Nanobody substitutions against the phosphocarrier protein HPr

The target was HPr from Halobacteria, possibly a single domain of the protein: MERTVTVVPEDGLHARPASKFVETANKFDADVQLGRADEDDLVPAASMLAVTGLGVGHDESVRLVAEGDDAEAALDALEDILSTPEAKQ

The starting binder was a nanobody (VHH) of 119 residues: QVQLVESGGGMVQPGGSLRLSCAASGFTFSDYHMSWVRRAPGKGPEWVSYINDDGSTMLYADSVKGRFTISRDNAKNTLYLQMNSLKPEDTALYYCAREPNTGDLEIYWGQGTQVTVSS

Backbone model:
């Protein structure tokens, strides 16, 4: 199961948005991976070090890939974080 | 009391191999995803590889894919990184890192082990 999402938080995938993203990914059993939308390289959504290391900024797009019974719920929750301005989180 | 102790670093020529180890104590090792992170001179930390808690999922940074292999032995509380076909750009201080868990958002790492790849 796969989605492409534009990152809305002003800090991109850094600081509080990244912490909330990784914490949320760890709540699900699904194996969730992400990468920059124009690249094939995927990193684990459950890894703070990998997620922040991508260097994804505001207004850039990411590809989310999930496998597992709760994959859809995981992607819904993660997409919501990425699509919501930082101030509303 | 979380302790992570990296070892196995050293100096090798390009094309050589090293195997890094990380001894974990002070926590239930099998409950945590683990990563290797490296820090080259004058640069910030770079994520290298990840392995999930039971060892069923392993991921690598593009720059090391096909050359490095992460593994873990949960019975021995040890994380490994097999590094083959080493390049000068792999020169760095390598850290074993404990990734966050749902109930524990802190990241821990050890003192690091130096890998130097030079002719």
């Amino acid at each position: 199961m796969e989605r492409t999402v534009t990152v809305v938080p002003e800090d991109g995938l850094h600081a509080r948005p990244a912490s909330k993203f990784v914490e949320t990914a760890n709540k699900f059993d699904a194996d969730v991976q992400l990468g920059r939308a124009d690249e094939d390289d995927l990193v684990p959504a459950a890894s703070m070090l990998a997620v922040t290391g991508l260097g994804v900024g505001h207004d850039e797009s990411v590809r989310l890939v999930a496998e597992g019974d709760d994959a859809e719920a995981a992607l819904d929750a993660l997409e919501d974080i990425l699509s919501t301005p930082e101030a509303k989180q | 009391q979380v302790q992570l102790v990296e070892s196995g670093g050293g100096m090798v020529q390009p094309g050589g191999s090293l195997r890094l180890s990380c001894a974990a104590s002070g926590f239930t090792f099998s409950d945590y995803h683990m990563s290797w992170v490296r820090r080259a001179p004058g640069k910030g930390p770079e994520w290298v590889s990840y392995i999930n808690d039971d060892g069923s999922t392993m991921l690598y940074a593009d720059s090391v894919k096909g050359r490095f292999t992460i593994s873990r032995d949960n019975a021995k509380n040890t994380l490994y990184l097999q590094m083959n076909s080493l390049k000068p750009e792999d020169t760095a201080l390598y850290y074993c890192a404990r990734e966050p868990n749902t109930g524990d958002l802190e990241i821990y790492w050890g003192q690091g082990t130096q890998v130097t790849v030079s002719s």

The site took in helical residues of the target (Ser19, Val22, Glu23, Asn26, Lys27 and Met48 to Ala50), the strand residues Asp31 and Gln33, and loop residues between Asp41 and Ser47. At the start, the binder's framework residues Val37, Trp47 and Trp109 gathered around target Leu49. CDR2 lay against target Pro44 and its neighbours, while CDR3 reached from target Met48 and Leu49 to the helix bearing Glu23.

All structures and effects on binding described here came from computational prediction, not from laboratory measurement. Residues are numbered sequentially along each chain, without an antibody numbering scheme. Each step made a substitution in the working design, meaning the best binder up to that point.

1. Relative to the starting design, Leu105Met was predicted to bind better. In CDR3, leucine had rested against target Glu23, and methionine kept that contact while also reaching Ser19. Its longer, flexible side chain may have followed the helix surface more closely. Elsewhere, binder His33 gained a hydrogen bond to target Asn26, binder Tyr50 and Thr57 met target Ala46 and Asp31 respectively, and binder Thr102 left Asn26, so some of the benefit may have been indirect. Met105 was carried forward.

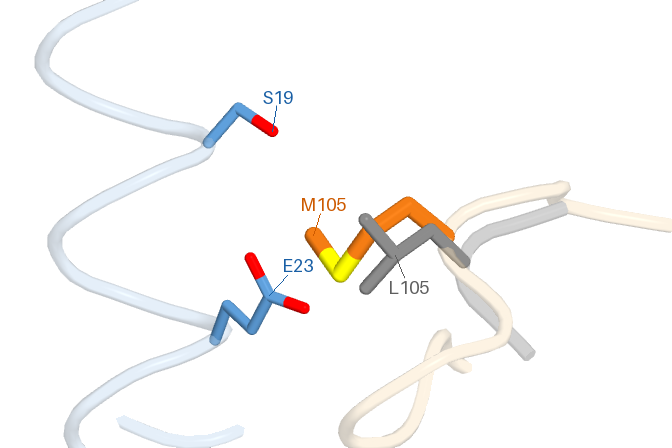
Leu105Met beside target Ser19 and Glu23, with the old side chain in gray, the new one in orange and target residues in blue. In every panel, a dashed line is a polar contact in that particular model; the description keeps to bonds found in a majority of the models.

2. The predicted consequence of Gly103Arg was preserved binding. The backbone of this CDR3 glycine had hydrogen-bonded to target Glu23, whereas arginine found no lasting partner, despite a charge complementary to the glutamate. Binder Thr102 lost a hydrogen bond to the Glu23 backbone but regained contact with target Asn26, which may have offset the losses. The working design kept Gly103.

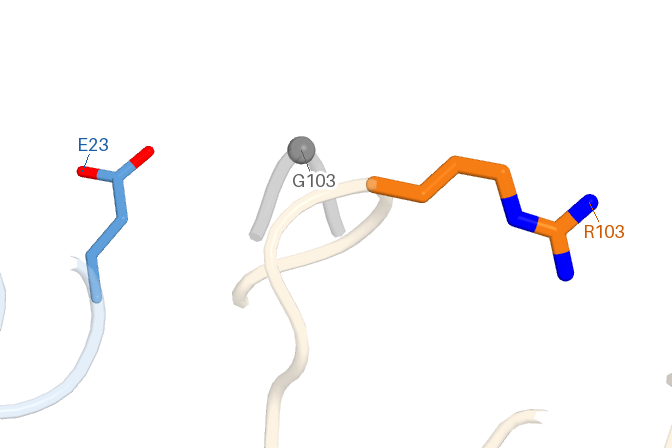
Gly103Arg with target Glu23.

3. The Leu59Val variant was predicted to bind the target better. Leucine in CDR2 had touched target Gln33, Val43 and Pro44, and the shorter valine gave up Val43 while keeping the others. Valine's β-branched side chain generally suits a strand, but the contacts alone did not explain the improvement. Val59 joined the working design.

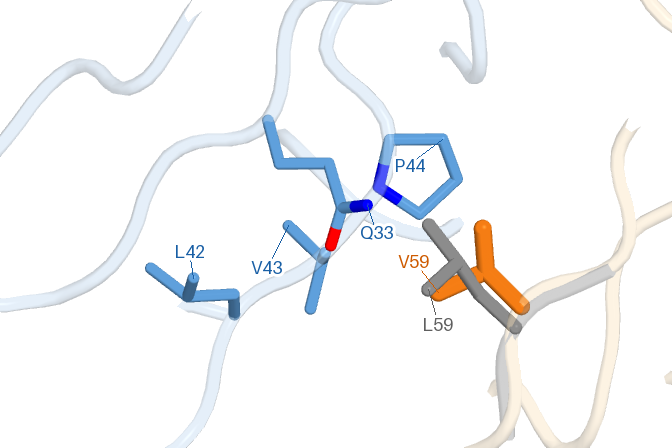
Leu59Val with target Gln33, Leu42, Val43 and Pro44.

4. Ala97Lys was a large loss for predicted binding. Alanine, at the base of CDR3, had only grazed target Leu49, and with lysine the binder could not be placed reliably on the target. A long, charged side chain probably had neither room nor a partner beside that hydrophobic residue. Ala97 stayed.

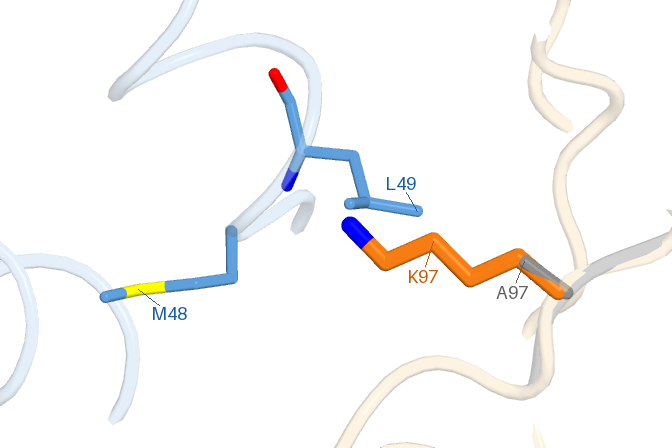
Ala97Lys laid onto the earlier design's pose, with target Met48 and Leu49.

5. Relative to the working design, Tyr50Leu was expected to bind far worse. The CDR2 tyrosine had lain across target Pro44, Ala46 and Ser47, and leucine no longer reached Ala46. A broad, flat ring seemed to cover this loop in a way that a branched aliphatic group could not, in keeping with the common pairing of aromatic rings and proline. Tyr50 was retained.

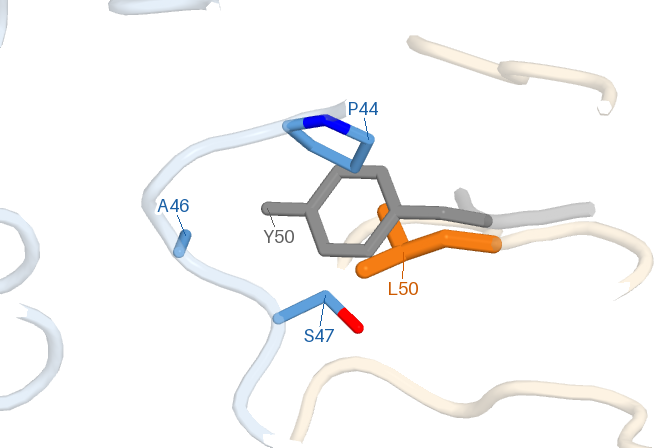
Tyr50Leu with target Pro44, Ala46 and Ser47.

6. The computed consequence of Ser35Phe was greatly weakened binding. The CDR1 serine had made only glancing contact with target Ser47 and Leu49, and the phenylalanine variant gave no dependable model of the complex. As at position 97, a small residue with little contact may have occupied a space too tight for anything bulky. The substitution was dropped.

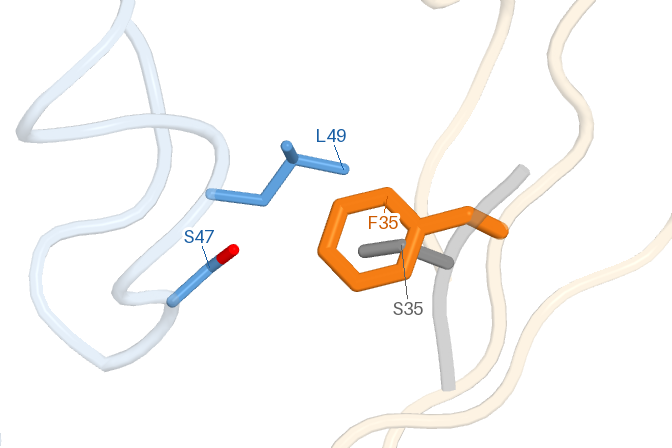
Ser35Phe with target Ser47 and Leu49.

7. The Glu99Arg variant was expected to bind the target far worse. In CDR3, glutamate had hydrogen-bonded to target Ser47 and the backbone of Met48 while lying against Ser47 and Leu49. With arginine, no convincing arrangement of the complex emerged. A carboxylate can accept hydrogen bonds from a hydroxyl and from exposed amides at the start of a helix, a role that the larger, positive arginine presumably could not fill. Glu99 stayed.

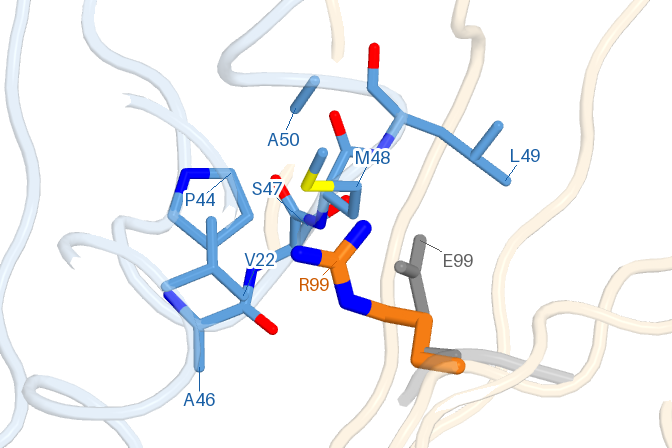
Glu99Arg laid onto the earlier design's pose, with target residues including Ser47, Met48 and Leu49.

8. Tyr50Glu was a heavy loss for modelled binding. Where tyrosine had covered target Pro44, Ala46 and Ser47, glutamate left the binder's position uncertain. It removed the ring and probably brought an unpaired charge against a largely nonpolar stretch of loop. The working design was unchanged.

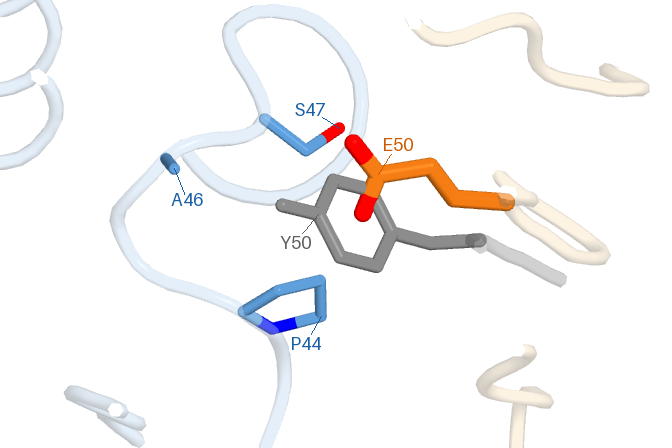
Tyr50Glu with target Pro44, Ala46 and Ser47.

9. Compared with the working design, Thr102Leu was computed to bind about the same. Threonine in CDR3 had touched target Lys27, and leucine touched Asn26 as well. However, the backbone hydrogen bond from binder Gly103 to target Glu23 disappeared, so the added packing may have been paid for by a shift in the loop. Leucine was not adopted.

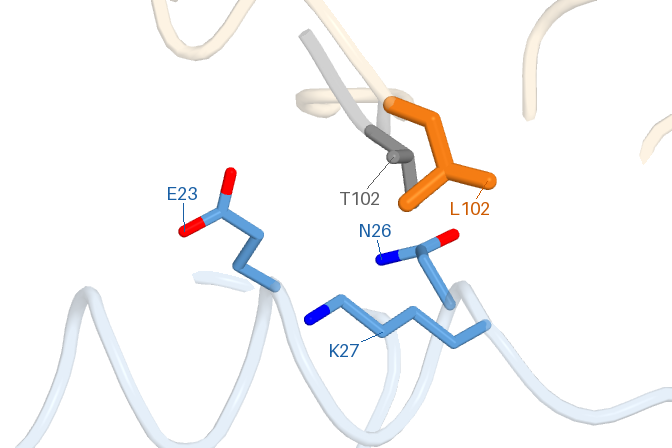
Thr102Leu with target Glu23, Asn26 and Lys27.

10. The predicted consequence of Thr102Val was strengthened binding. Like leucine, valine added target Asn26 to the existing contact with Lys27, but here binder Gly103 kept its hydrogen bond. Valine has nearly the shape of threonine, with a methyl in place of the hydroxyl, and probably supplied nonpolar surface without disturbing the loop. Val102 was carried forward.

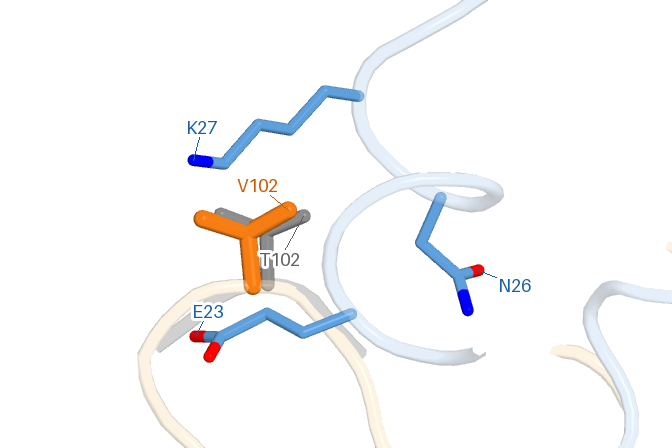
Thr102Val with target Glu23, Asn26 and Lys27.

11. The His33Thr variant was computed to bind the target far worse. The CDR1 histidine had hydrogen-bonded to target Asn26, whereas threonine, probably too short to span the gap, made no persistent contact. Binder Val102 also came away from target Asn26 and Lys27, suggesting that position 33 helped seat CDR3 against the helix. His33 was retained.

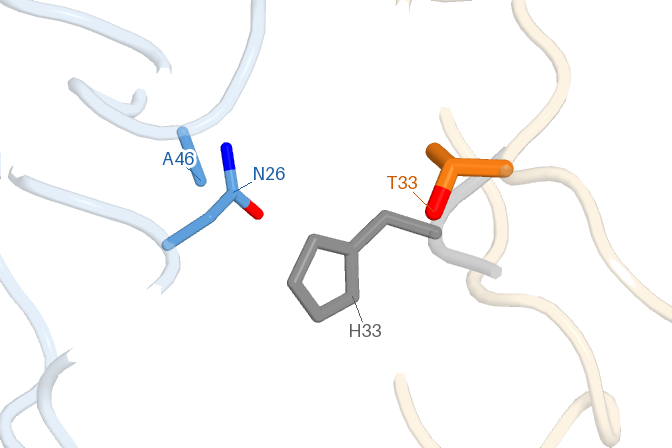
His33Thr with target Asn26 and Ala46.

12. Tyr50Thr was a loss for predicted binding. Threonine held on to target Pro44 but not Ala46 or Ser47, and the hydrogen bond between binder His33 and target Asn26 also went. This again pointed to the value of the ring's coverage, although the contacts did not explain why threonine cost less than leucine. Tyr50 stayed.

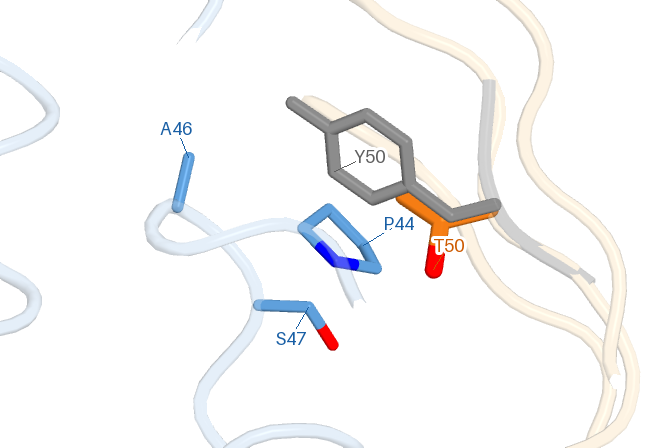
Tyr50Thr with target Pro44, Ala46 and Ser47.

13. Relative to the working design, His33Gln was predicted to bind worse. Glutamine preserved the hydrogen bond to target Asn26, which may be why it cost less than threonine. The remaining deficit was not evident in the contacts, though a rigid imidazole may have fitted better than a flexible amide side chain. The working design kept His33.

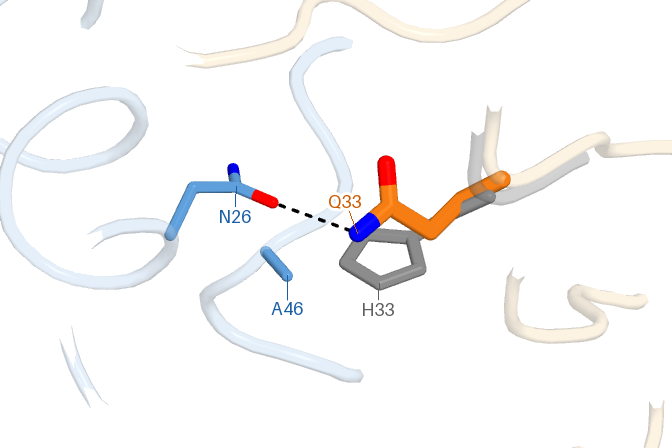
His33Gln with target Asn26 and Ala46.

14. The modelled consequence of Ile107His was much weaker binding. The CDR3 isoleucine had nestled against target Met48 and Leu49, while histidine merely brushed Met48. Binder Glu99 also lost contact with target Leu49, and binder Gly103 lost its hydrogen bond to target Glu23. A polar ring probably suited this hydrophobic patch poorly and unsettled the rest of the loop. Ile107 was retained.

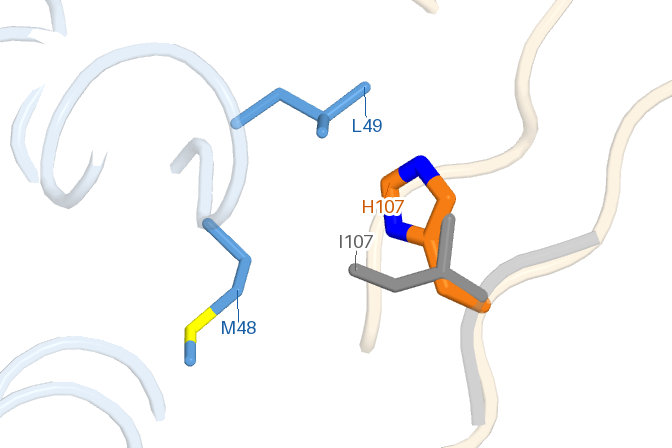
Ile107His with target Met48 and Leu49.

15. The Glu99Tyr variant was predicted to bind the target far worse. Without the glutamate that had bonded to target Ser47 and the Met48 backbone, the binder again had no well-defined placement. Since neutral tyrosine fared as poorly as arginine, the likely cause was loss of the carboxylate, added bulk or both, and not charge reversal alone. Glu99 stayed.

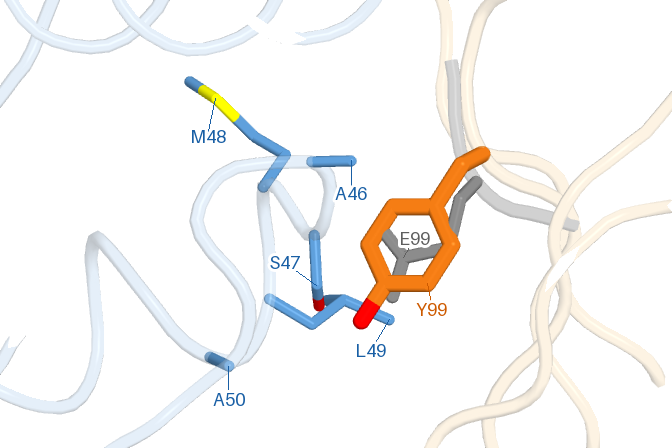
Glu99Tyr laid onto the earlier design's pose, with target Ala46 to Ala50.

16. Ile107Ala was a loss for computed binding. Alanine kept no stable contact with the target where isoleucine had met Met48 and Leu49. The penalty was smaller than with histidine, which suggested that leaving this patch uncovered cost less than placing an ill-fitting polar group beside it. The working design kept Ile107.

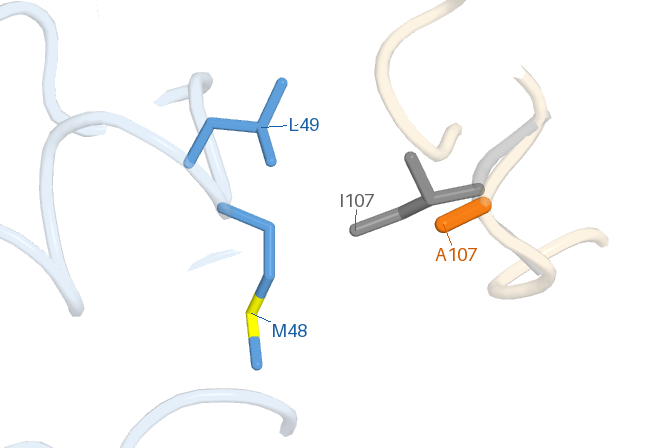
Ile107Ala with target Met48 and Leu49.

The best design overall was Leu59Val+Thr102Val+Leu105Met, predicted to bind far better than the start and modelled with a confident interface: QVQLVESGGGMVQPGGSLRLSCAASGFTFSDYHMSWVRRAPGKGPEWVSYINDDGSTMVYADSVKGRFTISRDNAKNTLYLQMNSLKPEDTALYYCAREPNVGDMEIYWGQGTQVTVSS

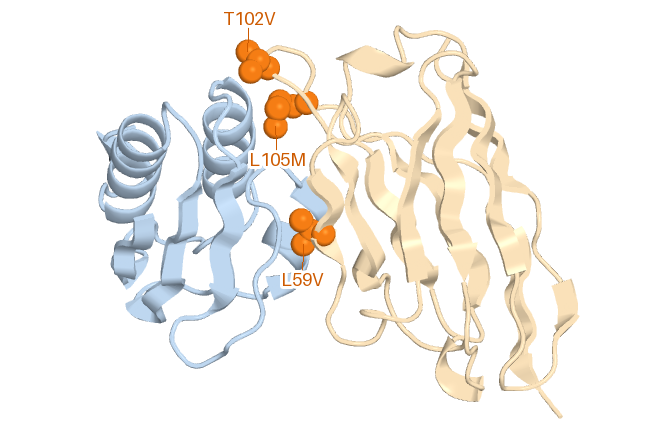
The final complex, with the target in pale blue, the binder in pale orange and the side chains that differ from the start as orange spheres.

For this target, the predictions favored a hydrophobic enclosure around its Met48 and Leu49, supplied by binder Val37, Trp47, Pro100, Ile107 and Trp109. Of these, only position 107 was varied, and it preferred a sizeable aliphatic side chain. Next to that patch, the predictions favored a carboxylate at binder position 99 for target Ser47 and the Met48 backbone, a tyrosine ring at 50 over the target's Pro44 loop, and histidine at 33 facing target Asn26.

The predicted gains came from modest changes around this core: valine at binder position 59 beside target Pro44, a compact nonpolar valine at 102 against target Asn26 and Lys27, and methionine at 105 along target Ser19 and Glu23. The predictions argued against bulky replacements for the binder's small Ser35 and Ala97, against giving up the ring at 50 or the acid at 99, against a short side chain at 33, and against a polar or very small one at 107.